Researcher: A glutamate on one of the target's loops sits among aromatic and aliphatic side chains. The target is small nuclear ribonucleoprotein E from Albugo laibachii Nc14, and the binder is an antibody Fv, numbered sequentially along each chain.

Target: MSTRVQKPMTQPINLMFRFLQNKARVQIWLYEQTQTRIEGRIMGFDEYMNIVLDEAEEVDVKKAKRAPLGRILLKGDTITLMMSIDGSTRA

Starting design: VH: DVKLQESGGGSVKLGGSLKLSCVVSGFTFSSHIMSWVRQTPEKRLELVAVITNDADYIYYPDNVKGRFTISRDNAENTLYLQMSSLKSEDTALYYCARGRRRTLIFDYWGQGTSVTVSS VL: DIQLTQSPASLAVSLGQRATISCRASQSVSLGDIHQLHWYQHKPGQPPKLLIKYASRLLSGVPARFSGSGSGTDFTLNIHPVEEEDTATYYCQHFNGAIVTFGGGTKLEIK

A model of the two together, with the target as the first chain:
């Protein structure tokens, strides 16, 4: 697996515009789910941080396994951290 | 109370320059995305520029890119638009607009400042 | 980019009747439950005012006679009953990232 992880930014609102404009592929860390990450291409969001991801994948961090999810809506209250992984390749 | 006040409009010749200002009060300016939106004589509304709260991301539509510069001074609660190489199609009423939360849903607008570009 | 087409361009409605204003997008502006389509009222001599966000959610202080509906590409603003103070131009708006599009506007007059 080849992944390039960007340093998290301190101003998430600015990052959301950049990510959306470029349709960036992001990795999202979930509240109370430390073993699982969500990756996907940002397609849109609302003011409550609900995010539509396309080509989404569920990533099991420990087992390094990926399960495709397609297009999903991720509720904003489940998100802890978001970072760009653009320029990375999926395993 | 949220207030946005534009100034700096006027008449200018083709190819000329103007700098618009928008002074704000009643909210934490440095926490908001800001935009300039203009209304043409045909009553169309058009985005002119977007600037994030700390100015780390700026966007211009193609028809103004390279001619207009948006900036902000968070210490003075002021948004700016430097316009250059003005064309007749830039004639409009220019609004300062506040983005709602993390979006470009404009919940507060100023009264606008008029720009007329003439031959 | 997405184009927004409003119809009609102008409309005259009797006091107390219903005004119906349409906004059509060139592609879907709905991503799941997110209907990224918003409505503004612009009265002469006043700044534009946000009326409705996300197709159907009224802003605080907006009278209940305003309502919005639709999804995907087709959206409607309804005003019922129409009152004298509703004389204005109404705009629909979409954004995706920093790209913002407005409809061409619909002028409402009381006849």
């Amino acid at each position: 697996m080849s992944t390039r992880v960007q340093k998290p930014m301190t101003q998430p609102i600015n990052l959301m515009f950049r990510f959306l404009q470029n349709k960036a592929r992001v990795q999202i860390w979930l509240y109370e789910q430390t073993q699982t990450r969500i990756e996907g291409r940002i397609m849109g969001f609302d003011e409550y941080m609900n995010i539509v991801l396309d080509e989404a994948e569920e990533v099991d961090v420990k087992k390094a396994k990926r399960a495709p999810l397609g297009r999903i809506l991720l509720k904003g209250d489940t998100i802890t951290l978001m970072m760009s992984i653009d320029g990375s390749t999926r395993a | 109370d949220v207030k946005l006040q534009e100034s700096g409009g006027g008449s200018v010749k083709l190819g000329g320059s103007l700098k618009l200002s928008c002074v704000v009060s009643g909210f934490t300016f440095s926490s908001h995305i800001m935009s300039w939106v203009r209304q043409t004589p045909e009553k169309r509304l058009e985005l002119v520029a977007v600037i994030t709260n700390d100015a780390d991301y700026i966007y211009y539509p193609d028809n103004v890119k390279g001619r207009f510069t948006i900036s902000r001074d968070n210490a003075e609660n002021t948004l700016y638009l430097q316009m250059s190489s003005l064309k007749s199609e830039d004639t409009a009423l220019y609004y300062c607009a506040r983005g709602r939360r993390r979006t470009l849903i404009f919940d507060y607008w100023g009264q606008g400042t008029s720009v007329t570009v003439s031959s | 980019d997405i184009q927004l087409t409003q119809s009609p361009a102008s409309l005259a409605v009797s006091l107390g009747q219903r005004a119906t204003i349409s906004c059509r997008a060139s592609q879907s502006v709905s991503l799941g439950d997110i209907h990224q389509l918003h409505w503004y009222q612009h009265k002469p001599g006043q700044p534009p005012k946000l009326l409705i966000k996300y197709a159907s959610r009224l802003l605080s202080g907006v009278p209940a006679r305003f309502s919005g509906s639709g999804s995907g590409t087709d959206f409607t603003l309804n005003i019922h009953p129409v009152e004298e103070e509703d004389t204005a131009t109404y705009y629909c708006q979409h954004f995706n990232g920093a790209i913002v599009t407005f409809g061409g506007g619909t002028k409402l007059e009381i006849k």

Modeller: That is target Glu47, which meets CDR-H3 and the light chain. Nearby, a target helix presents Ile13, Asn14, Phe17 and Gln21, while strands present Met43, Phe45 and Val52. Every structure and outcome here comes from computation, not from an assay.

Researcher: Each round is compared with the running best. What does heavy-chain R101L do?

Modeller: Predicted binding is about the same, so it is not kept. In CDR-H3, Arg101 only grazes target Ile13 and Glu47, whereas leucine packs against Glu47. Light-chain Asn96 gains a hydrogen bond to the target Met43 backbone, but heavy-chain Tyr57 loses target Gln21, so the changes may cancel.

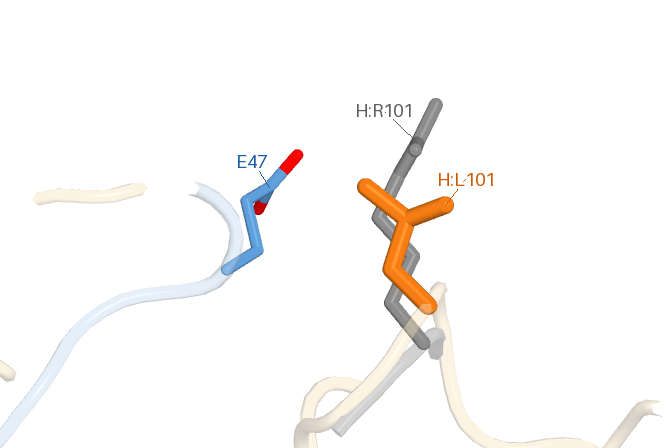
Heavy-chain R101L beside target Glu47, with the old side chain gray, the new one orange and target residues blue. In every panel, a dashed line is a polar contact in that particular model; a bond that most other predictions lack is treated as absent in the text.

Researcher: And heavy-chain T52N, in CDR-H2?

Modeller: It is predicted to bind worse. Threonine rests against target Asn14, and with asparagine the complex has no reliable placement. A compact, branched side chain may fit this spot best.

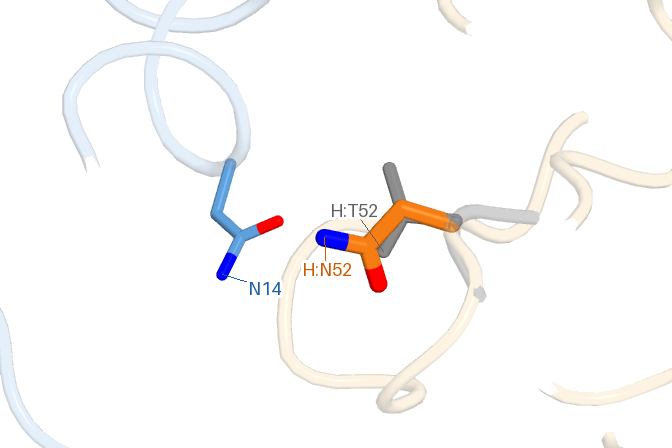
Heavy-chain T52N with target Asn14.

Researcher: What about light-chain A98L, in CDR-L3?

Modeller: That is computed to be unfavorable. Ala98 hydrogen-bonds to target Gln21 through its backbone. Leucine could in principle do likewise, so bulk may be the problem, though the variant's pose is too uncertain to tell.

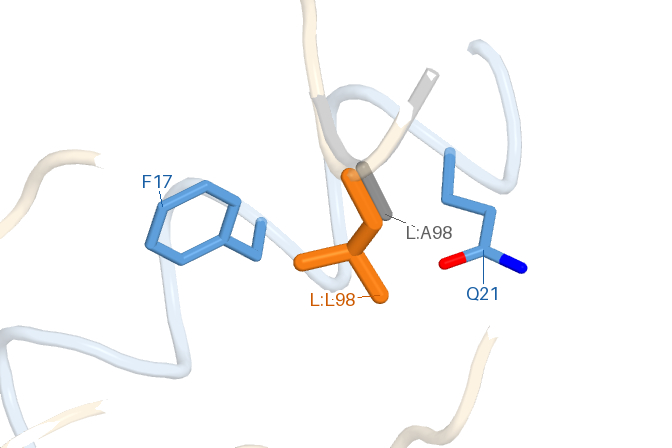
Light-chain A98L with target Phe17 and Gln21.

Researcher: How do heavy-chain T52R and I105F fare together?

Modeller: The pair is predicted to bind far worse, with no dependable pose. Thr52 packs against target Asn14, while Ile105 in CDR-H3 only brushes target Glu47. Both replacements are larger and might crowd the interface, but their effects cannot be separated.

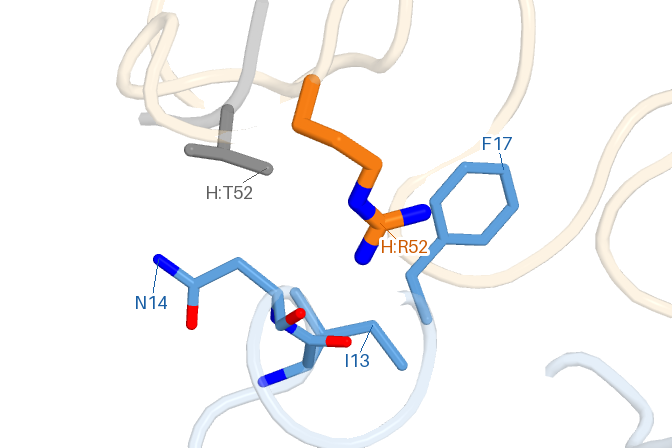
Heavy-chain T52R with target Ile13, Asn14 and Phe17.

Researcher: Take heavy-chain N53L with light-chain I34V.

Modeller: The prediction is worse binding and an unresolved pose. Leucine's side chain cannot replace the hydrogen bond from Asn53, in CDR-H2, to target Asn14. Valine shortens Ile34, which packs from CDR-L1 against target Phe45, Asp46 and Asn50. Either could be responsible.

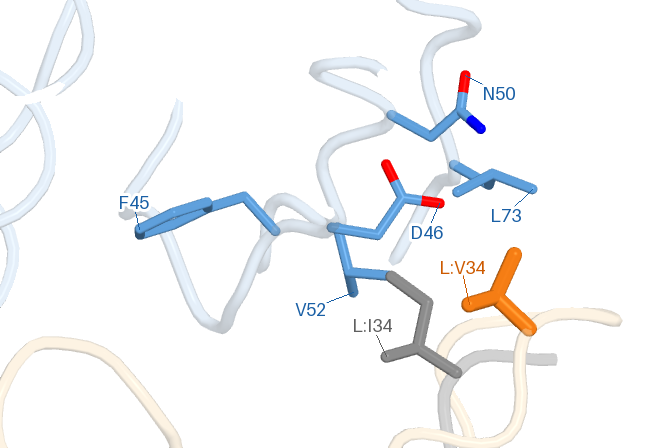
Light-chain I34V with target Phe45, Asp46, Asn50, Val52 and Leu73.

Researcher: What happens with heavy-chain Y57R and L104M?

Modeller: Together they are computed to be strongly unfavorable. Tyr57 in CDR-H2 lies against target Phe17 and Gln21, and Leu104 in CDR-H3 also meets Phe17. Making both more flexible may loosen the hold on that ring, but no clear pose emerges to confirm it.

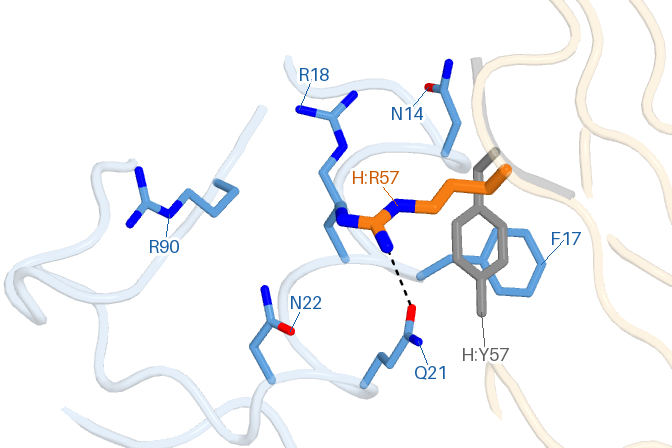
Heavy-chain Y57R with target Asn14, Phe17, Arg18, Gln21, Asn22 and Arg90.

Researcher: And heavy-chain Y57A alone?

Modeller: It is predicted to bind worse, without a trustworthy pose. A methyl group offers little of the surface that tyrosine lays against target Phe17 and Gln21, which suggests the ring matters. The starting design remains the running best.

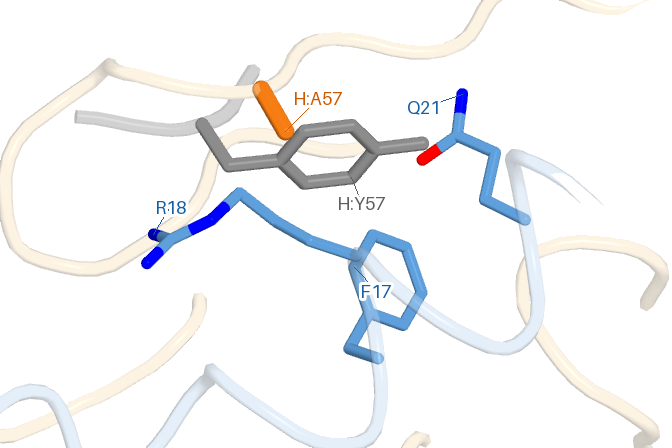
Heavy-chain Y57A with target Phe17, Arg18 and Gln21.

Researcher: What about the neighboring substitution, heavy-chain D56N?

Modeller: This one is predicted to bind better and becomes the running best. Both side chains pack against target Asn14, and the backbone hydrogen bond to target Arg18 persists. The shape stays similar and a negative charge goes, but these contacts do not explain the gain.

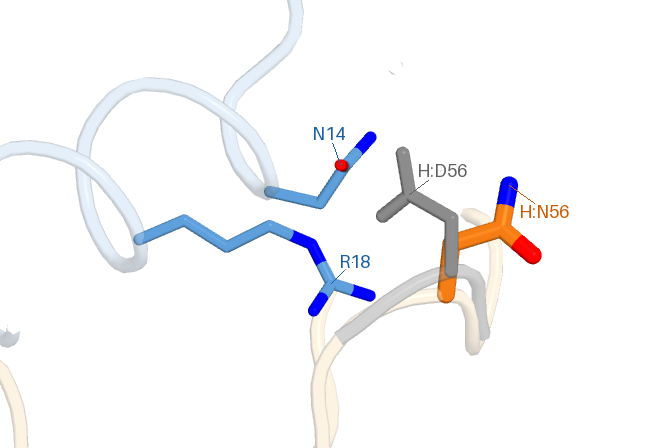
Heavy-chain D56N with target Asn14 and Arg18.

Researcher: On that background, what does light-chain I34R do?

Modeller: It is computed to be unfavorable and is dropped. Isoleucine now packs against target Asp46, Asn50 and Leu73. Arginine keeps only Asp46, adding a salt bridge to it. Elsewhere, heavy-chain Arg101 pairs with target Glu47, but hydrogen bonds from heavy-chain Asp54 to target Asn14 and light-chain Lys53 to target Tyr48 disappear. The new charge pairs apparently do not repay those losses.

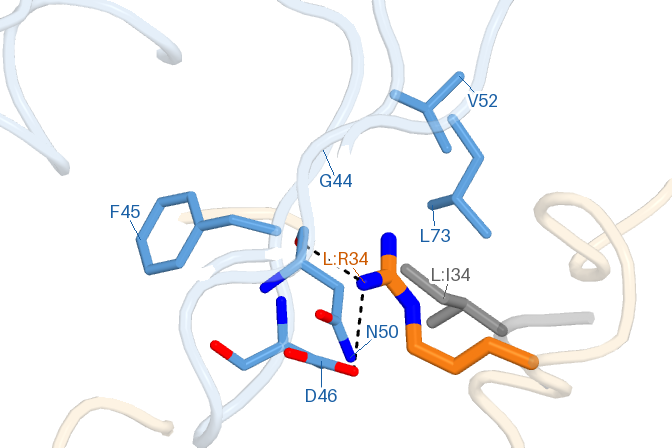
Light-chain I34R with target Gly44, Phe45, Asp46, Asn50, Val52 and Leu73.

Researcher: How does heavy-chain R102Y fare, in CDR-H3?

Modeller: Predicted binding improves, and it joins D56N in the running best. Arginine hydrogen-bonds to the target Gln11 backbone and packs against Ile13 and Met49. Tyrosine keeps all that and adds packing with target Gln11, Met16 and Phe45. A ring probably fills this largely nonpolar patch better than a slender, charged chain.

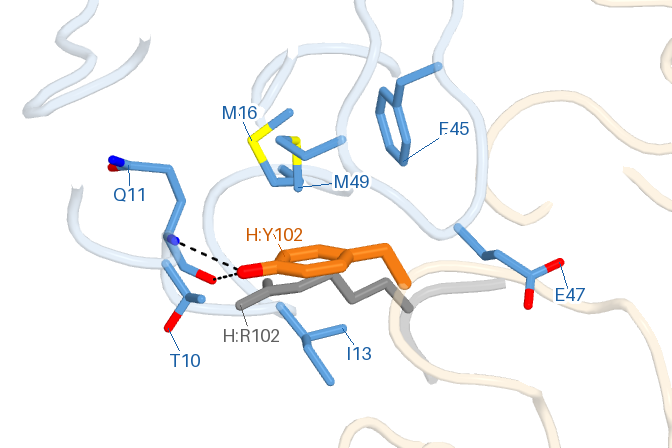
Heavy-chain R102Y with target Thr10, Gln11, Ile13, Met16, Phe45, Glu47 and Met49.

Researcher: What comes of heavy-chain Y57E?

Modeller: It is predicted to bind far worse. Tyr57 by now covers target Asn14, Phe17, Arg18 and Gln21, and hydrogen-bonds to Gln21. Glutamate trades this for a salt bridge to Arg18. Heavy-chain Tyr59 and Tyr102 gain contacts, but heavy-chain Asn56 loses target Asn14 and Arg18, and Thr52 loses target Ile13. The ring seems to steady CDR-H2 against the helix.

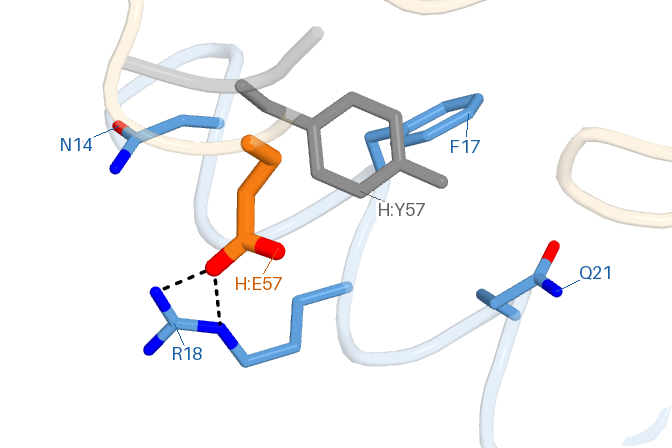
Heavy-chain Y57E with target Asn14, Phe17, Arg18 and Gln21.

Researcher: And heavy-chain R101S?

Modeller: The substitution is computed to be unfavorable. In this running best, Arg101 packs against target Glu47 and hydrogen-bonds to its backbone. Serine hardly reaches Glu47 or Ile13, and light-chain Ile34 loses target Leu73. Since leucine is tolerated on the starting design, reach may matter more than charge.

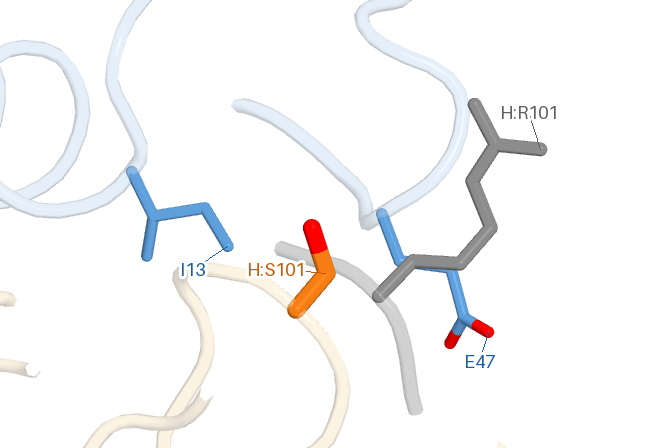
Heavy-chain R101S with target Ile13 and Glu47.

Researcher: What about light-chain L31F and G32M, both in CDR-L1?

Modeller: They leave predicted binding essentially unchanged and are not carried forward. Phenylalanine keeps leucine's contacts with target Met43 and Val52 and adds Gly44. Methionine reaches target Val52, Arg71, Ile72 and Leu73, where glycine has no stable contact. Why the extra packing brings no gain is unclear.

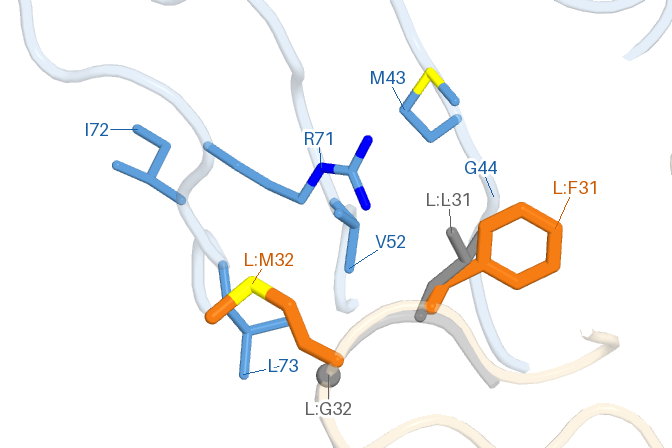
Light-chain L31F and G32M with target Met43, Gly44, Val52, Arg71, Ile72 and Leu73.

Researcher: How about heavy-chain Y57K?

Modeller: Far worse binding is predicted, and the pose becomes uncertain. Lysine lacks the flat face that tyrosine spreads over the target helix from Asn14 to Gln21. Repulsion from target Arg18 could contribute, but loss of the ring is what every substitution here shares.

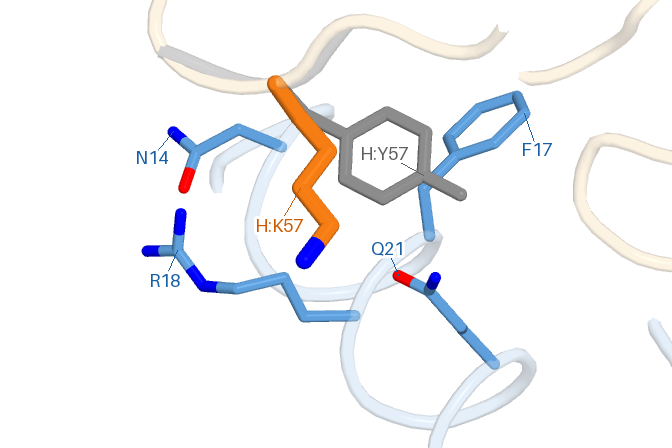
Heavy-chain Y57K, laid onto the earlier design's pose, with target Asn14, Phe17, Arg18 and Gln21.

Researcher: And light-chain G32M with D33V?

Modeller: This pair is computed to be favorable and enters the running best. Neither original residue holds a lasting target contact. Methionine again packs against target Val52, Arg71, Ile72 and Leu73, while valine just brushes Leu73. Removing a charge beside this greasy patch may help, or keeping light-chain Leu31 may let methionine pay off. Neither substitution appears alone, so the credit stays with the pair.

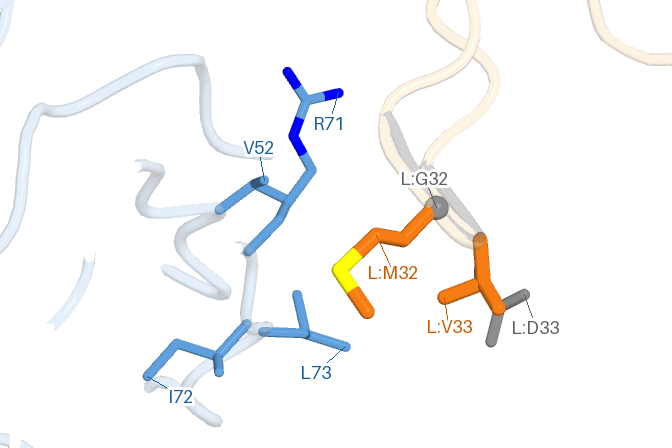
Light-chain G32M and D33V with target Val52, Arg71, Ile72 and Leu73.

Researcher: Which design comes out best overall?

Modeller: The one with heavy-chain D56N and R102Y and light-chain G32M and D33V. It is predicted to bind far better than the start, with a confidently modelled interface.

Final design: VH: DVKLQESGGGSVKLGGSLKLSCVVSGFTFSSHIMSWVRQTPEKRLELVAVITNDANYIYYPDNVKGRFTISRDNAENTLYLQMSSLKSEDTALYYCARGRRYTLIFDYWGQGTSVTVSS VL: DIQLTQSPASLAVSLGQRATISCRASQSVSLMVIHQLHWYQHKPGQPPKLLIKYASRLLSGVPARFSGSGSGTDFTLNIHPVEEEDTATYYCQHFNGAIVTFGGGTKLEIK

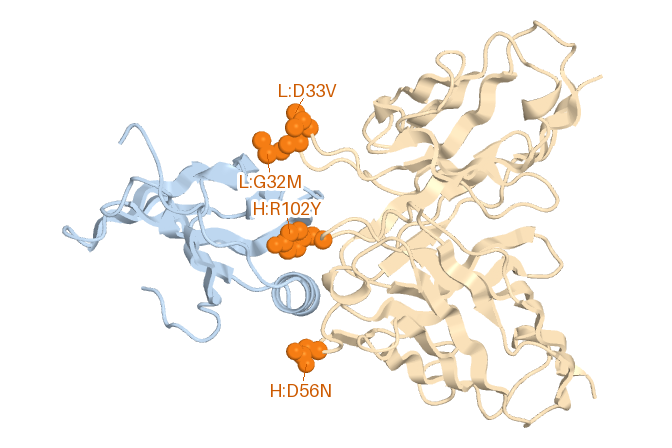
The whole final complex, with the target pale blue, the binder pale orange and side chains that differ from the start as orange spheres.

Researcher: So what does this target want from a binder?

Modeller: The predictions favor aromatic and nonpolar cover around a polar core. On the heavy chain, that means Tyr57 across the target helix, Ile33 and Leu104 against target Phe17, and Tyr102 among target Ile13, Met16, Phe45 and Met49. Compact Thr52 and neutral Asn56 suit target Asn14.

Target Glu47 takes salt bridges from heavy-chain Arg100 and light-chain Lys53, hydrogen bonds from light-chain Tyr54, and packing from a sufficiently long side chain at heavy-chain position 101. Light-chain Leu31, Met32 and Ile34, with Val33 alongside, give nonpolar cover from target Met43 and Val52 across to Leu73.

The predictions argue against enlarging heavy-chain Thr52 or light-chain Ala98, shrinking heavy-chain Arg101 to serine, or giving up the broad packing of heavy-chain Tyr57 or light-chain Ile34 for a salt bridge.